The starting design is a 73-residue helical minibinder directed at 2-oxo-4-hydroxy-4-carboxy-5-ureidoimidazoline decarboxylase from Hyphomicrobiales.

Target sequence: MTPRLITEFNALPGGDFAAALAPVWENAGWVAEEVSMGRPFASAAELHEAMLALVKALPEEELLAFLNRHPDLGGADVRAGRVTVESDAEQSSIRLNALTPEQIAEWDGLNASYKARFGFPFILCVRRHHQASALAAIRARLNGTPEGELEAALQEIAWITRYRLADRIADHGIAGL

Starting design: GFIEQLEGHLEDFKQSVRDTIADAEAALAKTSDKGERKAIKNKATRLIKFHLKILKRNVASVLRGMKKDLASQ

In silico complex, binder last:
């Protein structure tokens, strides 16, 4: 896709702004809808911070529901292509859509363990990883505390959404968030 | 000038809060479901906090403009 300037986004009608940025947040188009009320934004970084503020202000119950709308890393939905275009592209970039049967069994077991312990899926910004480092990450994070993992999930989502905004907004500041 | 900018931002904030409250009241009138009512109230609170954040940002921007003007004198 060809990114647009932040000034072009500021000038869009509210519905067009929301539609253009809805894919940034996994099955959470309301973030783009609500953040549009804070226009104009001076930069992609300012826009991203405003989006994060909306999500971080959710009560815990709603935050957990939001997290639970994310697909399992390398899971059945990813392998079947039943995920968003953005998630498919990201997980395909490190071949999580093309695992061997042994790798599938390992990922399914780790994902199930993570969800059983923390109550939401393991979330990782795969653009920052390779297959081996992704696997090491879920193994390490299984040893985390519930509060620590909630914070880690939010940090990973911040990185995911930063990259997705950078795909859409031509702004010198977005890549260096 | 700068006073007019501040007044505009305050009025925008006040209007945003009025709209948020009106929307929440309308939504609450349409449901007796306990979970839906809780979600409506949480959304209104969250949005008012967001509008306050936007007001703070806009005020900070006006203050930077004032500081720049004073430095050019």

The binder meets the target with its second helix. Binder F50 lies among target V35, M37, G38, A50 and L54, flanked by binder L47, H51 and I54. Binder K38, R46, K53 and R57 form salt bridges with target E61, E34, E49 and E46, respectively.

Every structure and binding outcome here is a computational prediction, not a measurement. Each mutant is built from and compared with the working design, the best so far.

## Mutant 1: A39K

What does A39K do in the binder's second helix?

Result: The mutant underperforms in silico by a wide margin. Binder A39 only grazes target E62. Lysine might seem a natural partner for that acid, but no reliable complex emerges, perhaps because the longer side chain lacks room.

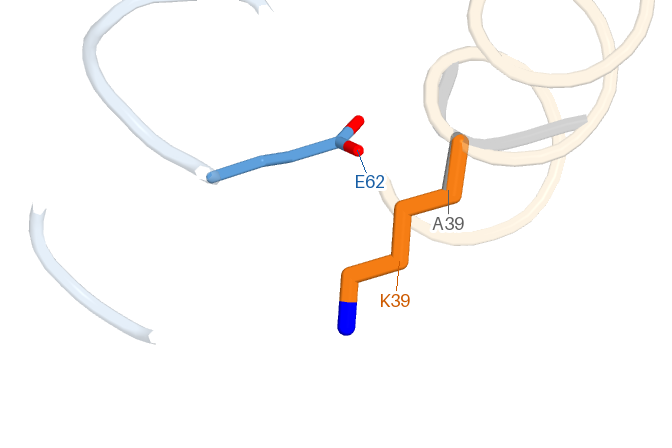
A39K overlaid on the earlier pose near target E62, with the old side chain gray, the new one orange and target residues blue. Only one of the repeated predictions is pictured each time, with dashes for its possible hydrogen bonds; only those that persist from model to model count as bonds in the text.

## Mutant 2: F50V

How does a smaller hydrophobic residue, F50V, fare?

Result: It is expected to be a much weaker binder. The original ring touches target V35, M37, G38, A50 and L54, whereas the mutant cannot be placed with confidence. Short, branched valine probably cannot reach into this patch, and it also suits helices less well.

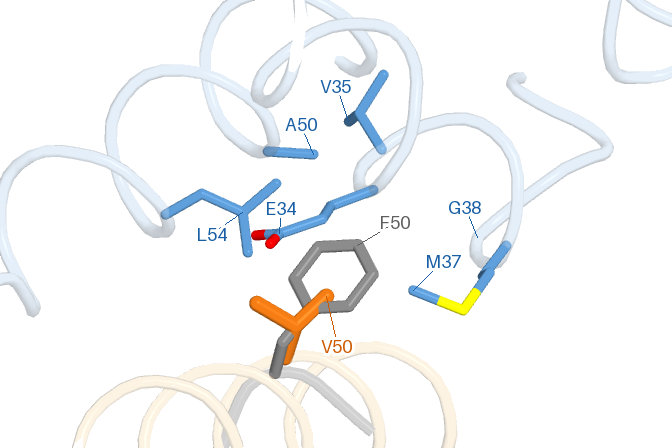
F50V overlaid on the earlier pose, with target E34, V35, M37, G38, A50 and L54.

## Mutant 3: R57H

What follows from R57H, farther along the same helix?

Result: In silico, it underperforms badly. Binder R57 pairs with target E46 and hydrogen-bonds to the backbone of target G38 and P40. Histidine is shorter and mostly uncharged, but with no trustworthy pose for it, the cause stays uncertain.

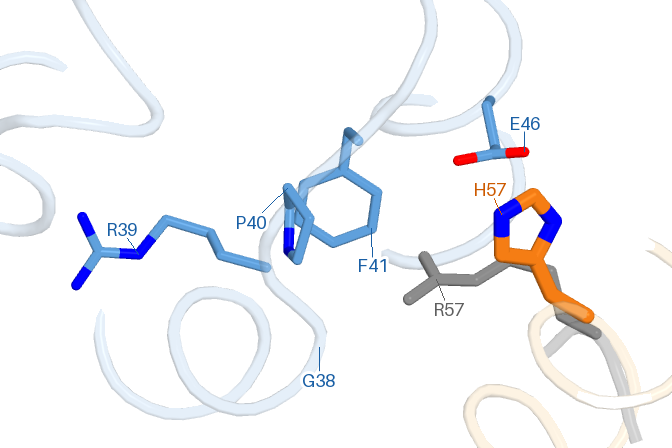
R57H overlaid on the earlier pose, with target G38, R39, P40, F41 and E46.

## Mutant 4: L47A

What is the effect of trimming a leucine with L47A?

Result: A far weaker binder is expected. Binder L47 rests against target E34, and the alanine version finds no dependable placement. Leucine's bulk likely helps cover the edge of the hydrophobic patch.

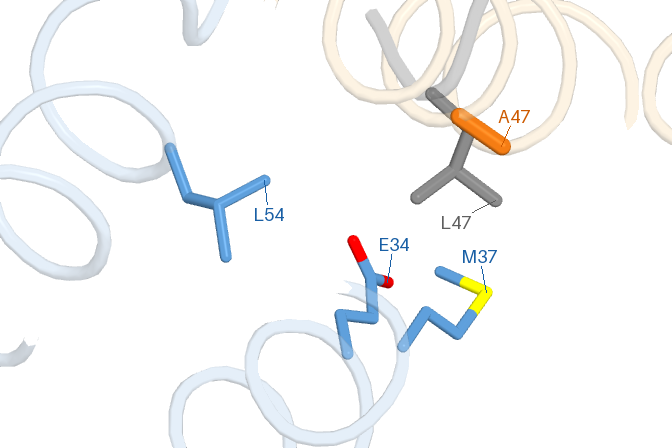
L47A with target E34, M37 and L54.

## Mutant 5: K53H

How does K53H, a ring in place of a flexible chain, compare?

Result: It outperforms the starting design in silico and becomes the working design. Lysine forms a salt bridge with target E49 and touches target A53. Histidine gives up the bridge but nestles against target E49, A50 and A53. Binder K49 also gains contact with target A57, while binder R57 loses its hydrogen bond to target P40. A snug fit seems to matter more here than a charge pair.

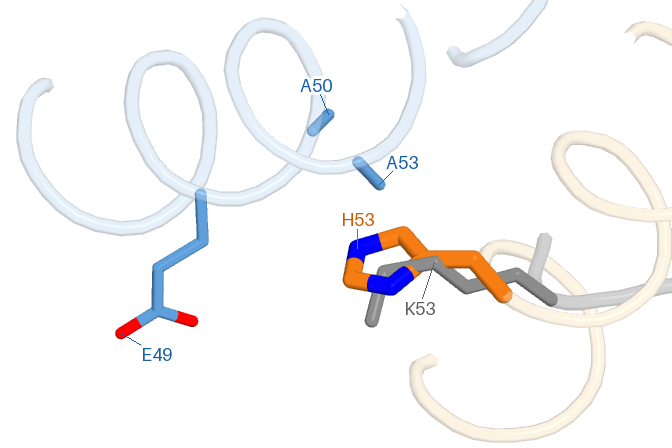
K53H with target E49, A50 and A53.

## Mutant 6: T20V

What does T20V do in the binder's first helix?

Result: Predicted binding is essentially unchanged, so T20 stays. Neither threonine nor the similarly shaped valine makes lasting contact with the target.

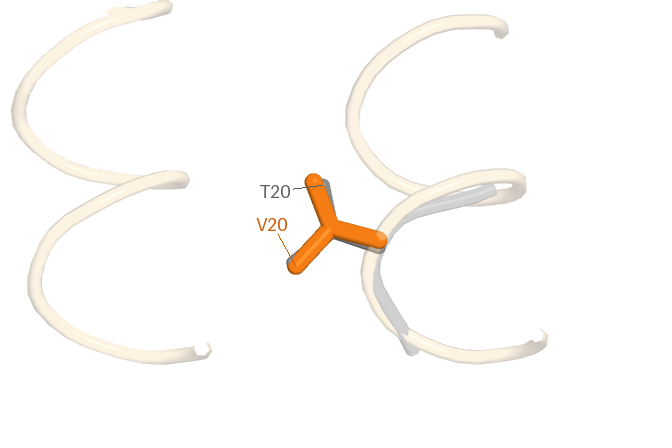
T20V, with no target residue near enough to be drawn.

## Mutant 7: H53N

What happens with a smaller polar residue, H53N?

Result: The mutant underperforms in silico. Asparagine keeps none of histidine's steady contacts with target E49, A50 and A53. Binder K49 also leaves target A57, and binder F50 leaves target A50, although binder R57 regains its hydrogen bond to target P40. Asparagine is probably too small to span the gap.

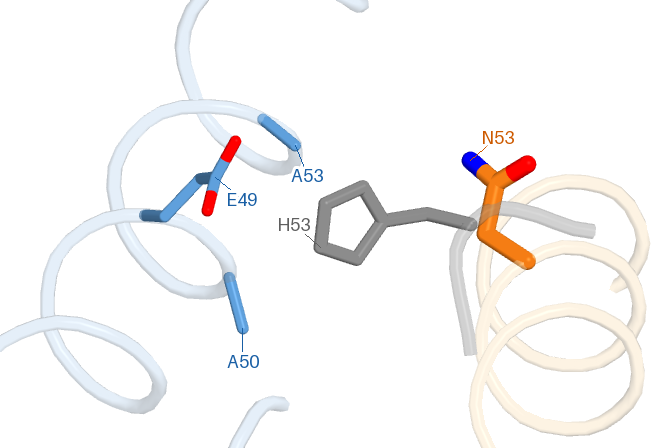
H53N with target E49, A50 and A53.

## Mutant 8: N58R

How does adding a positive charge with N58R play out?

Result: The mutant is about level in silico and is not kept. Asparagine has no steady target partner, while arginine hydrogen-bonds to the backbone of target G38 and R39. Binder R57 gains a salt bridge with target E49 but loses its bond to target G38. The links from binder K38 to target E61 and binder N42 to target E62 also go, so gains and losses appear to cancel.

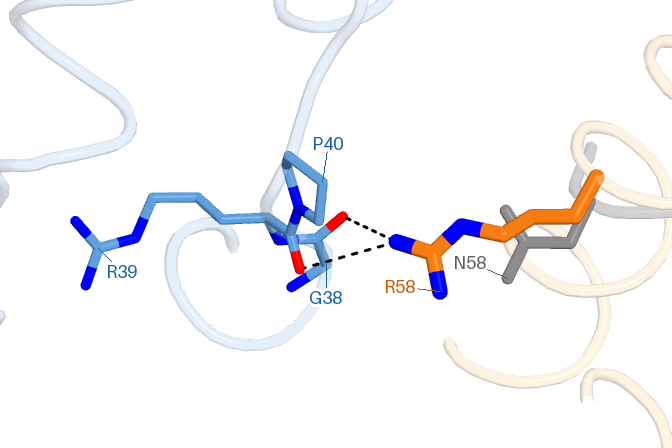
N58R with target G38, R39 and P40.

## Mutant 9: R57T

What comes of R57T, a short, neutral replacement?

Result: Expected binding hardly shifts, and R57 stays. In the working design, arginine forms a salt bridge with target E46, touches target F41 and hydrogen-bonds to target G38. Threonine merely leans against target E46. The salt bridge thus looks dispensable here, so lost charge alone may not explain R57H, which was tested before K53H.

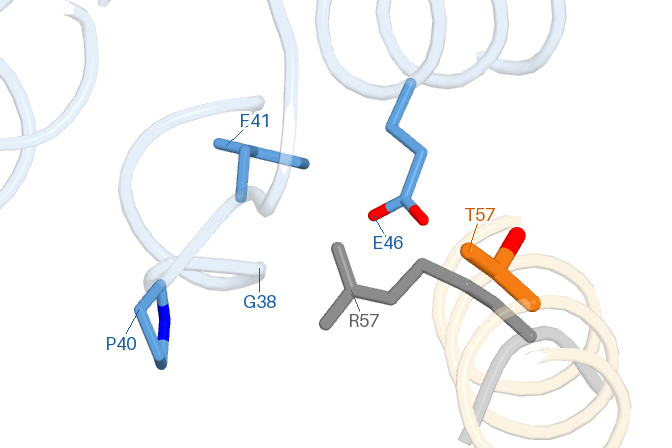
R57T with target G38, P40, F41 and E46.

## Mutant 10: R57E

What does reversing the charge with R57E do?

Result: This mutant is expected to be a weaker binder. Arginine's contacts give way to a negative charge close to target E46, and the two acids likely repel.

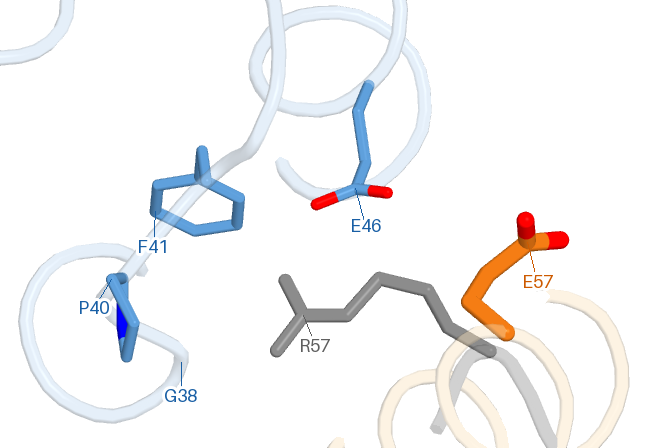
R57E with target G38, P40, F41 and E46.

## Mutant 11: R46M

How does R46M, a long but uncharged substitute, fare?

Result: It underperforms heavily in silico. Binder R46 lies along target W30, A57 and L58 while forming a salt bridge with target E34. Methionine can mimic the greasy stem but not the charged tip, which may be why no convincing complex forms.

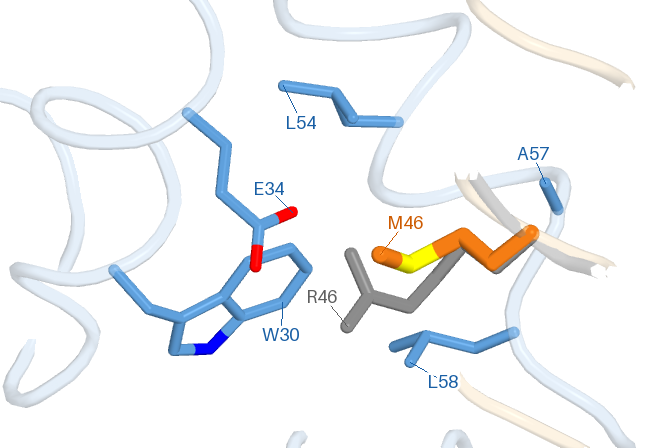
R46M overlaid on the earlier pose, with target W30, E34, L54, A57 and L58.

## Mutant 12: R46L

What about a branched side chain there, R46L?

Result: The expectation is a much weaker binder, again without a reliable pose. Like methionine, leucine cannot pair with target E34. Together the two mutants suggest that hydrophobic contact cannot replace arginine's reach and charge.

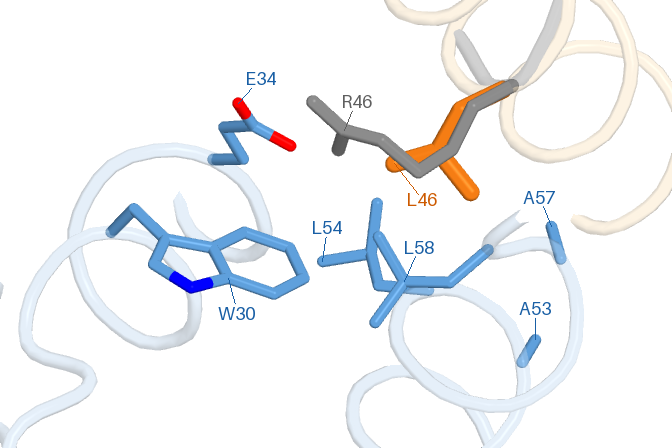
R46L overlaid on the earlier pose, with target W30, E34, A53, L54, A57 and L58.

## Mutant 13: R57M

What does methionine bring in R57M?

Result: It ties roughly with the working design in silico and is not adopted. Methionine keeps arginine's contact with target F41 and E46, without the polar bonds. Binder R64 now pairs with target E46, possibly compensating, while binder K38 and N42 lose their links to target E61 and E62.

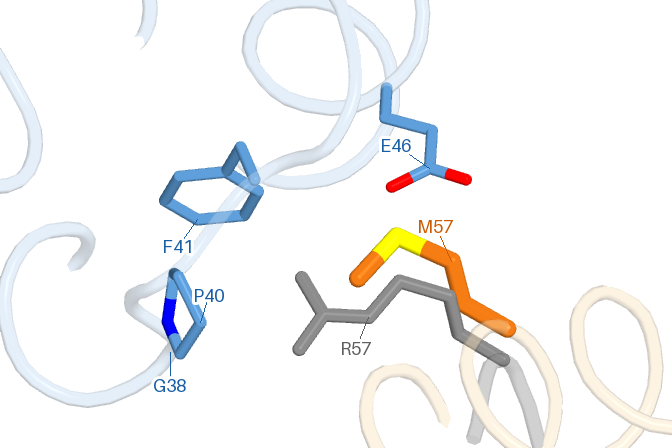
R57M with target G38, P40, F41 and E46.

## Mutant 14: F50M

How does F50M, a flexible chain in place of a ring, compare?

Result: The mutant is expected to be a stronger binder and becomes the working design. Methionine keeps phenylalanine's contacts with target V35, A50 and L54 but drops M37 and G38. Binder K43, R46 and L47 gain contact with target E34, L54 and M37, respectively. Binder R46, H53 and R57 lose their links to target A57, A50 and G38, respectively. Methionine plausibly offers the reach valine lacks while letting its neighbors settle.

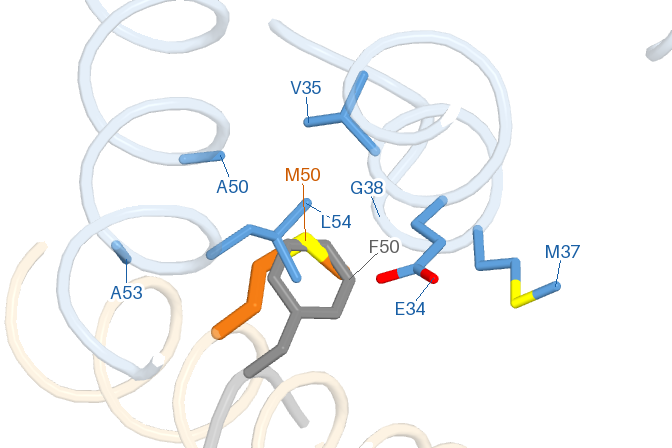
F50M with target E34, V35, M37, G38, A50, A53 and L54.

## Mutant 15: N58R

What does N58R do with M50 in place?

Result: It underperforms sharply in silico and is dropped. Binder N58 still has no steady target contact, yet arginine now leaves the binding pose unresolved. The contacts do not explain the difference from mutant 8, but a mutation's effect can evidently depend on the surrounding sequence.

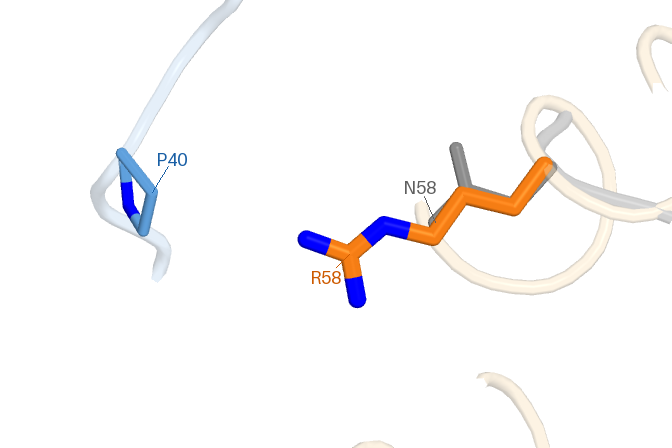
N58R overlaid on the earlier pose, near target P40.

## The final design

The best design carries K53H+F50M. It has a confidently predicted interface and is expected to be a far stronger binder than the start.

Final sequence: GFIEQLEGHLEDFKQSVRDTIADAEAALAKTSDKGERKAIKNKATRLIKMHLHILKRNVASVLRGMKKDLASQ

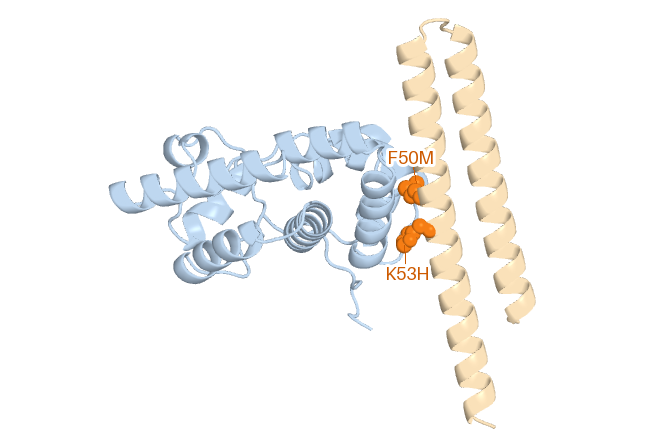
The final complex, with the target pale blue, the binder pale orange and the side chains changed from the start as orange spheres.

## What this target wants

The predictions favor a helix anchored by binder positions 46, 47, 50 and 53. Position 46 prefers arginine, lying along target W30, L54 and L58 and pairing with target E34. Position 47 benefits from leucine's bulk against target E34 and M37. Position 50 wants a long hydrophobic side chain reaching target V35, A50 and L54, with methionine ahead of phenylalanine. At 53, histidine beside target E49 and A53 does better than lysine or asparagine.

Binder position 57, next to target E46, accepts arginine, threonine or methionine, but the predictions disfavor glutamate and, in the starting sequence, histidine. They also argue against lysine at binder position 39, methionine or leucine at 46, alanine at 47, valine at 50, and arginine at 58 once M50 is present.